An arginine on a loop, flanked by aromatic side chains and close to other positive charges, is the most distinctive residue of this site. The target is a DUF2461 domain-containing protein from a Saprospiraceae bacterium, and the design is a 63-residue minibinder that meets it with two helices. Every structure here, and every conclusion about binding, comes from computational prediction rather than measurement.

Target sequence: MPVYFDEDFQKFFKGLVKNNKREWFNSHKELFKNKVEKPFHELVTDVIDAMKEINPKIQINSKDAVFRIYKDIRFSKDKTPYKEHISAIVSPGARKDFTATGVYIEFNHEGIKVYSGIYEPNRKQLASIRYYIADHLKEFQKVKADKKFVNRFGKILGDQNKVLPVDLKAAAAQENLIYNKNFYFNCNLDKTMLFSPKLVKEIIACYKDSLAVNVFLEQAIRAGE

Starting binder: GPLEEELRDLQEQFKKLKAENARKKAARAAGLSGETEEEAAFLQDSVMSVQPAILSVKFRLRQ

Folding the sequences together gives this model.
């Protein structure tokens, strides 16, 4: 397997963090293009190809998946013009569909963050998930305790509401995650993975370890459609 | 503290970006928008990008 990055990847982001300004970025634009952006697109292409073998609904290219380095600073107190990471979302909807399951990967000089789950369900989707968990309580408790999921991610995270509809209270007493407003989980990969020929394989392992939970969440959303 | 303030700022930005995105989508659906596909993609990218930043700060606050 290829090694996509070298020390210039870390050099770029260390420099960008210290000099997050247009002038510095423009003078390092070739370093960004050649040592960050192009290798990241190559990595994401290989991740997409490997994930397609597991989920054929993934029919995207790296351009669909990779986020821009430019920040949108509207409504932001932090006016730095550039993201201090490079990232992608690999899923059937890529950057266009909030509910399609896959992985979000975020790379910088400190390492790799991997997120998955449902970050921002709409009101209908949230209700569908909550009632589906209540109706499939034993199944949900089995999937959230899946050994591969727990070893990789630990537990399902999320913000919670304080109050639920009365007809969910009995189920929520048995499963506190029914209070959740979102259902996400994450892990970190060490920065030594940036230089490893096993990088794609490790990202795919994270994706596979997410499937018990993500398939359940997709079923929950579909049930309320 | 500084992490709590950062979280509030990101949450406010996220809320405003989502509202802007929803307003622009409604205008496109009604045929009232001059927004290009590139501009729509930029705003969608913006909304999606703030989400992991919020999650990262929340994770740091619980450490």
């Amino acid at each position: 397997m290829p090694v996509y990055f070298d020390e210039d990847f870390q050099k770029f982001f260390k420099g960008l963090v210290k000099n997050n300004k247009r002038e510095w970025f423009n003078s390092h634009k070739e370093l960004f293009k050649n040592k960050v952006e192009k290798p990241f697109h190559e990595l994401v292409t290989d991740v997409i190809d490997a994930m397609k073998e597991i989920n054929p609904k993934i029919q995207i290219n790296s351009k669909d998946a990779v986020f821009r380095i430019y920040k949108d600073i509207r409504f932001s107190k932090d006016k730095t013009p550039y993201k201090e990471h490079i990232s992608a979302i690999v899923s059937p909807g890529a950057r266009k569909d909030f509910t399609a399951t896959g992985v979000y990967i975020e790379f910088n000089h400190e390492g790799i963050k991997v997120y998955s789950g449902i970050y921002e369900p709409n009101r209908k989707q949230l209700a569908s998930i909550r009632y589906y968990i209540a109706d499939h309580l034993k199944e949900f408790q089995k999937v959230k305790a899946d050994k591969k999921f727990v070893n990789r991610f630990g537990k399902i995270l999320g913000d919670q509401n304080k109050v639920l509809p009365v007809d969910l209270k009995a189920a929520a007493a048995q499963e506190n995650l029914i209070y959740n407003k979102n259902f996400y989980f994450n892990c970190n990969l060490d920065k030594t993975m940036l230089f490893s020929p096993k990088l794609v394989k490790e990202i795919i392992a994270c994706y596979k370890d997410s499937l018990a939970v993500n398939v359940f969440l997709e079923q929950a959303i579909r049930a309320g459609e | 503290g500084p992490l709590e303030e950062e979280l509030r700022d990101l949450q406010e930005q996220f809320k405003k970006l989502k509202a802007e995105n929803a307003r622009k989508k409604a205008a496109r659906a009604a045929g009232l928008s001059g927004e290009t596909e590139e501009e729509a993609a930029f705003l969608q990218d913006s909304v999606m990008s703030v989400q992991p930043a919020i999650l990262s700060v929340k994770f740091r606050l619980r450490q």

Each mutant carries one or two swaps in the binder and is compared with the baseline, the best design so far.

## Mutant 1: F42E

F42E ranks about level with the baseline. On the binder's second helix, Phe42 lies against the target's Arg68 and Asp72. Glutamate keeps only the Arg68 contact and forms no salt bridge, so the ring seems dispensable, but the charge earns nothing. Phe42 stays.

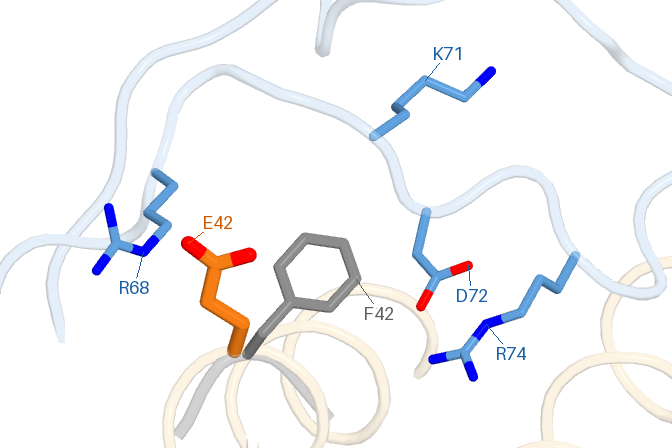
F42E near target Arg68, Lys71, Asp72 and Arg74, with the old side chain gray, the new one orange and target residues blue. Only one of the repeated predictions is pictured each time, with dashes for its possible hydrogen bonds; only those that persist from model to model count as bonds in the text.

## Mutant 2: L17A+S49Y

L17A+S49Y ranks lower and is dropped. Alanine on the first helix still touches the target's Phe75, as leucine did. On the second, Ser49's hydrogen bond to target Lys83 gives way to tyrosine packing against Lys83 and His85. Binder Gln13 and Asp45 also lose hydrogen bonds to the target backbone. Either swap could be responsible.

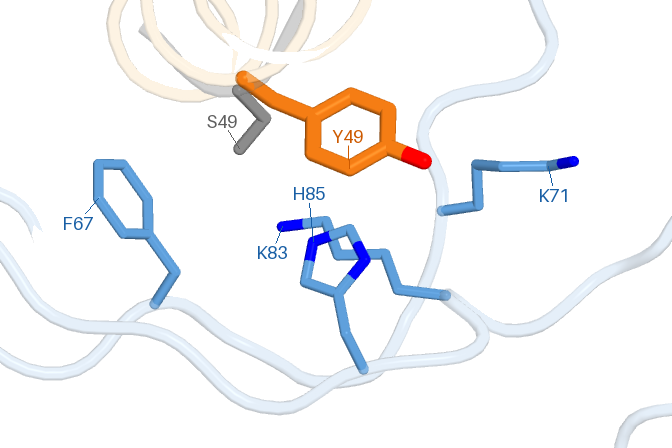
S49Y beside target Phe67, Lys71, Lys83 and His85.

## Mutant 3: D9N

D9N leaves the ranking essentially unchanged. Asp9, early in the first helix, forms a salt bridge with the target's Lys77, while neutral asparagine merely rests against it. That charge pair appears to contribute little, and the baseline keeps Asp9.

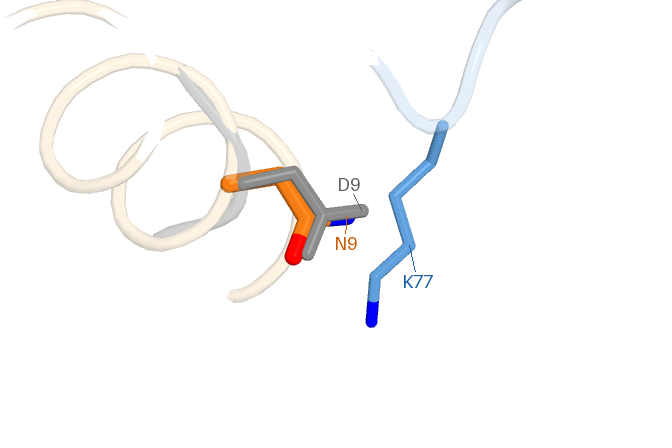
D9N next to target Lys77.

## Mutant 4: L43F

With L43F, the design ranks lower. Leu43, in the second helix, only grazes the target's Asp72 and Arg74. Phenylalanine reaches Arg74, but neighboring binder Gln44 loses its hydrogen bond to the backbone of target Arg95. The larger ring may nudge the helix out of place, so leucine remains.

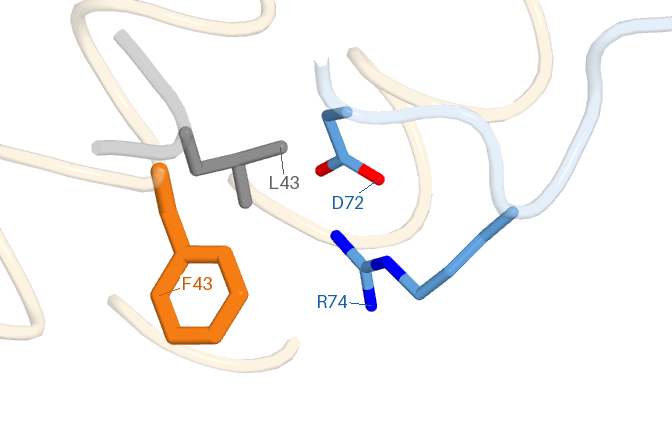
L43F with target Asp72 and Arg74.

## Mutant 5: L43P

L43P ranks far lower and is discarded. The prediction no longer places the binder with any confidence. Since leucine hardly contacts the target, the likely problem is the backbone: proline lacks the amide hydrogen that a helix needs for regular hydrogen bonding.

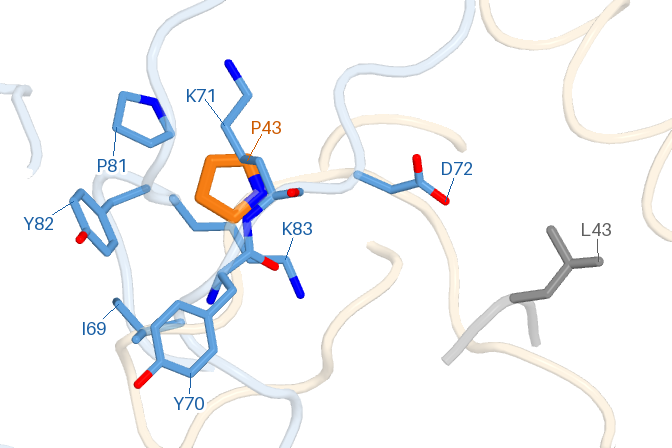
L43P laid onto the earlier design's pose, with target Tyr70, Lys71, Asp72 and Lys83 among the residues drawn.

## Mutant 6: D45I

D45I also lands far lower than the baseline. The binder's Asp45 forms salt bridges with target Arg68, Lys83 and Arg95, hydrogen-bonds to the Arg68 backbone and touches Phe67. Isoleucine packs against Phe67 and Arg95 but offers no polar partner. Leaving this positive cluster without its acid probably explains the drop, and the swap is rejected.

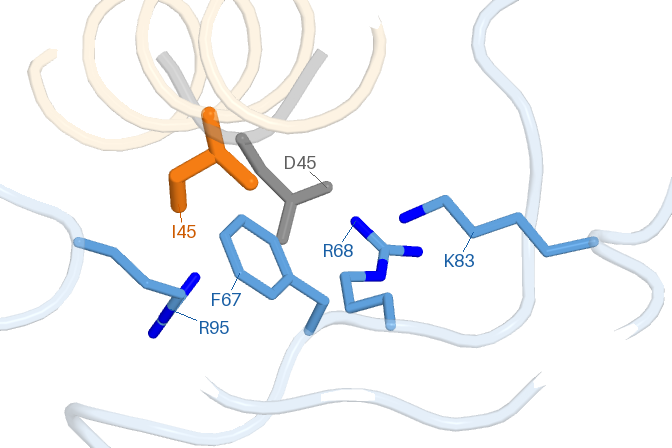
D45I among target Phe67, Arg68, Lys83 and Arg95.

## Mutant 7: F59E

F59E ranks higher and becomes the baseline. Near the end of the second helix, Phe59 scarcely reaches the target's Asn186, whereas glutamate hydrogen-bonds to it. A polar group plausibly suits this spot better than an underused ring. Binder Asp45 loses its salt bridge to target Arg68, as it does in the neutral F42E and D9N mutants, so that particular link looks expendable.

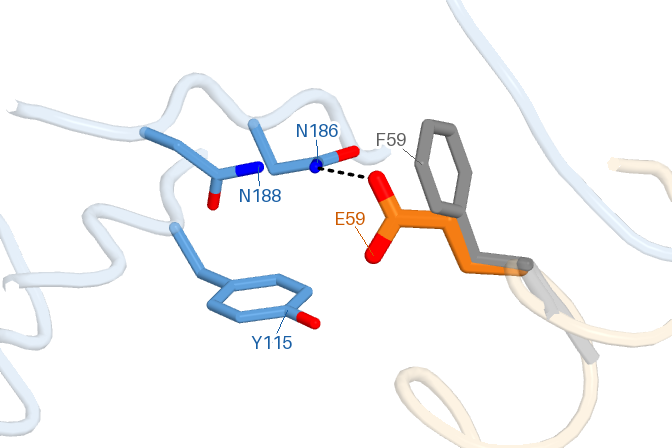
F59E near target Tyr115, Asn186 and Asn188.

## Mutant 8: K18H+K58Y

The pair K18H+K58Y ranks lower. On the first helix, Lys18 forms a salt bridge with target Glu120, and histidine finds no lasting contact. On the second, tyrosine replaces Lys58's salt bridge to target Asp159 with a hydrogen bond and packing. Lost charge pairing is a reasonable explanation, though the two effects cannot be separated. Both lysines stay.

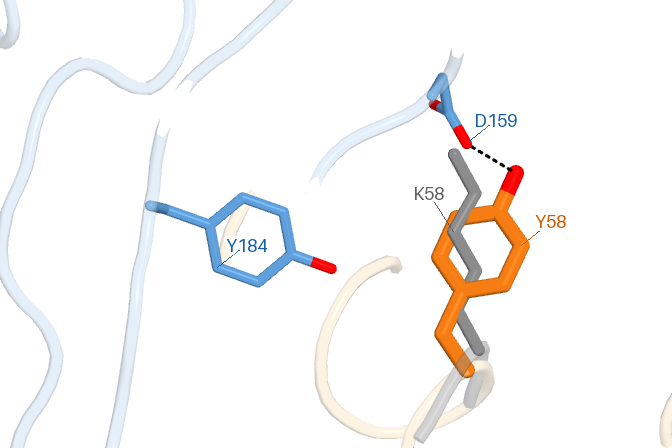
K58Y beside target Asp159 and Tyr184.

## Mutant 9: Q44S+E59L

Q44S+E59L comes out lower, so neither swap is kept. Gln44 touches the target's Lys96 and hydrogen-bonds to the Arg95 backbone, and the shorter serine holds neither contact. Leucine at 59 packs against target Tyr115 and Asn186 but gives up glutamate's hydrogen bond. This fits a polar preference at 59, although the serine could equally be responsible.

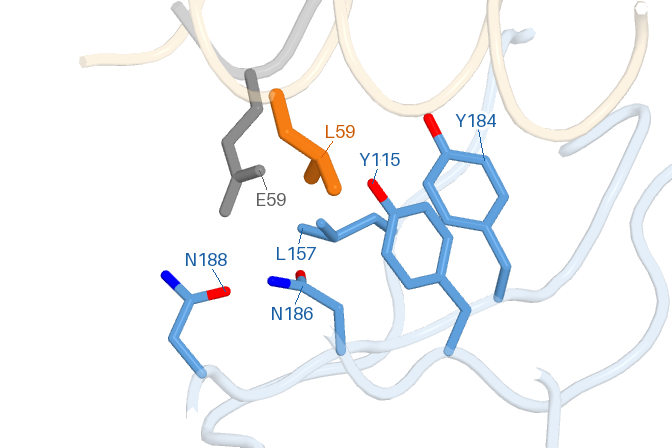
E59L with target Tyr115, Leu157, Tyr184, Asn186 and Asn188.

## Mutant 10: K58P

K58P ranks far lower, and the baseline stands. The salt bridge to target Asp159 disappears, along with the hydrogen bonds from binder Ser56 to target Lys113 and from binder Glu59 to target Asn186. Losses on both sides of the proline suggest that it distorts this end of the helix as well as removing a charge.

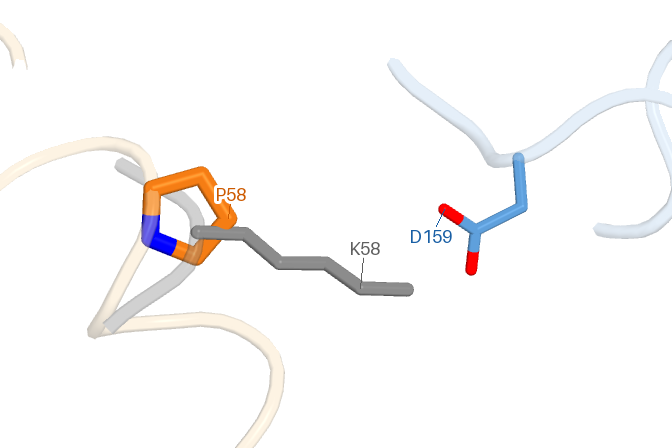
K58P near target Asp159.

## Mutant 11: S49I

S49I makes no real difference to the ranking. Isoleucine exchanges serine's hydrogen bond to target Lys83 for packing against Phe67, Lys83 and Tyr104, while binder Gln44 loses its contacts. The gains and losses may simply cancel. The position tolerates a medium-sized hydrophobic side chain, but Ser49 is retained.

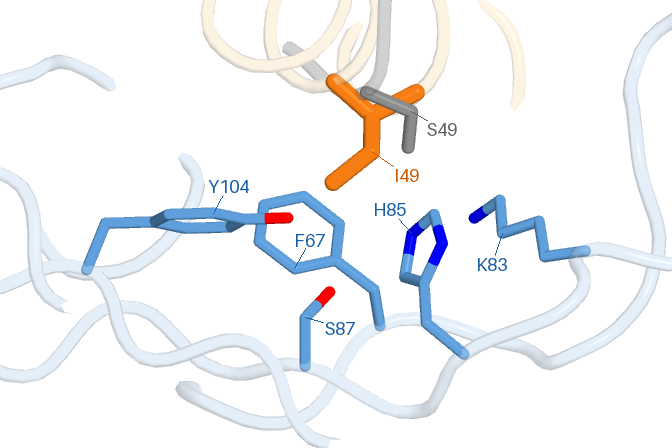
S49I among target Phe67, Lys83, His85, Ser87 and Tyr104.

## Mutant 12: D45E+L55M

D45E+L55M ranks higher, and both swaps enter the baseline. Glutamate keeps aspartate's contacts, restores the salt bridge to target Arg68 and adds packing against Arg95. Methionine lies against the same target residues as leucine: Tyr115, Tyr119 and Tyr184. The longer acid may reach the positive cluster more easily, or flexible methionine may fit the rings better, but neither swap is tested alone.

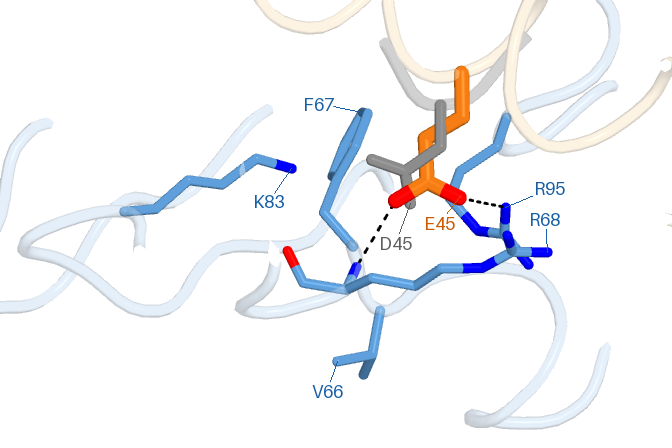
D45E with target Val66, Phe67, Arg68, Lys83 and Arg95.

## Mutant 13: P52F

Adding P52F moves the design higher, making this the new baseline. Pro52, within the second helix, touches only the target's Tyr104. Phenylalanine extends that contact to Tyr115 and Tyr119, and adjacent binder Gln51 gains a hydrogen bond to the Tyr119 backbone. The gain probably reflects fuller aromatic packing, perhaps helped by removing a proline from the helix.

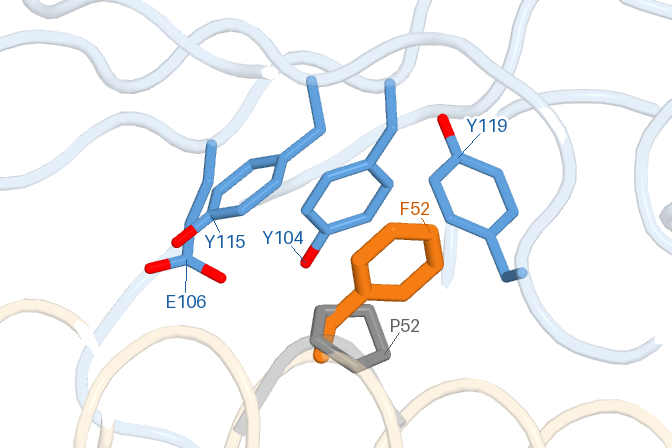
P52F among target Tyr104, Glu106, Tyr115 and Tyr119.

## Mutant 14: F42D

F42D ranks about the same as the baseline. Phe42 now rests against target Arg68, Tyr70 and Asp72. Aspartate gives up the Tyr70 and Asp72 contacts but forms salt bridges with Arg68 and Arg95. As with glutamate earlier, an acid here seems about as useful as the ring, and Phe42 remains.

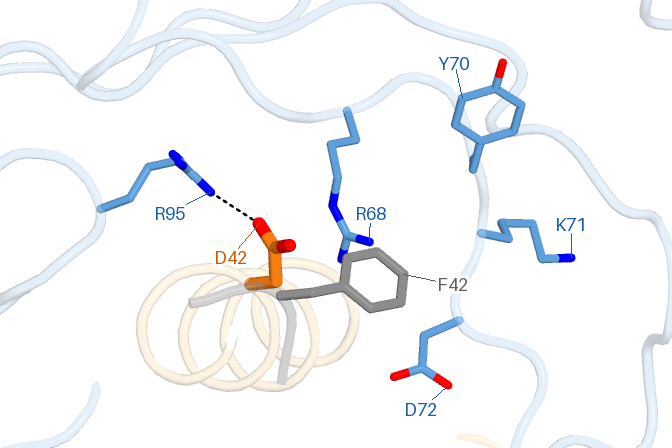
F42D near target Arg68, Tyr70, Lys71, Asp72 and Arg95.

## Mutant 15: Q44K

The ranking holds steady with Q44K. In this baseline, Gln44 only brushes the target's Arg95, Lys96 and Phe98. Lysine adds a hydrogen bond to the Lys96 backbone, though bringing a positive charge to a positive patch may offset that. The swap is not carried forward.

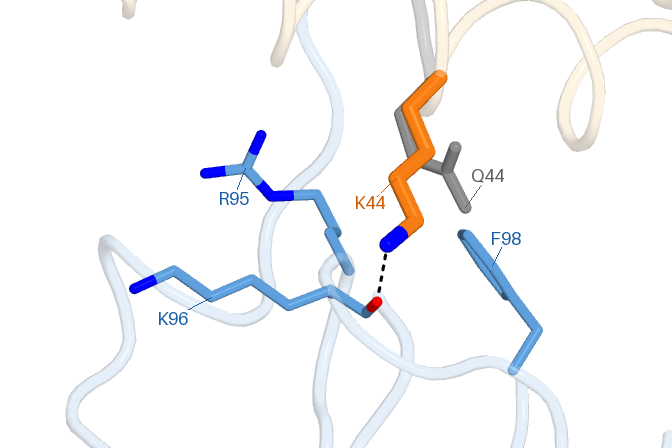
Q44K beside target Arg95, Lys96 and Phe98.

## The final design

The best design overall is mutant 13, which carries D45E+P52F+L55M+F59E. It ranks far higher than the starting binder, and its interface is predicted with confidence.

Final binder: GPLEEELRDLQEQFKKLKAENARKKAARAAGLSGETEEEAAFLQESVMSVQFAIMSVKERLRQ

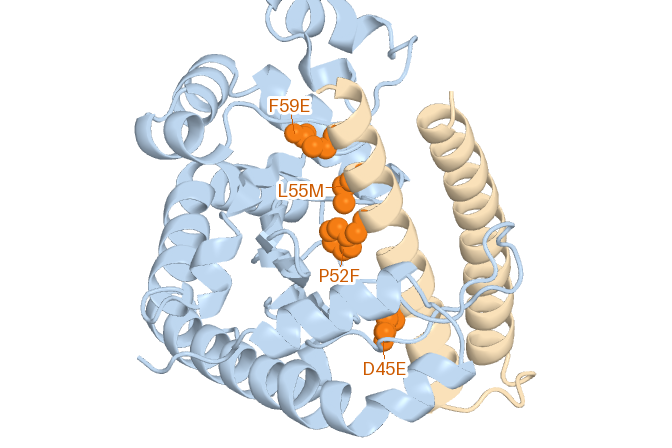
The final complex, with the target pale blue, the binder pale orange and side chains that differ from the start shown as orange spheres.

## What this target wants

The predictions favor an acid at binder position 45, facing the target's Arg68, Lys83 and Arg95. Further along that helix, they favor an aromatic ring at 52 against the target's tyrosines, with methionines at 48 and 55 completing the hydrophobic face. Glutamate is preferred to phenylalanine at 59, although its hydrogen bond to target Asn186 does not persist in the final model.

Binder Lys18 and Lys58, paired with target Glu120 and Asp159, look worth keeping. The first helix also covers target Phe75 with Gln13, Lys16 and Leu17, though none of these is tested alone. Binder positions 9, 42, 44 and 49 accept some substitutions without predicted gain.

The predictions disfavor a hydrophobic replacement for the acid at 45, a bulky ring at 43, and proline in the second helix.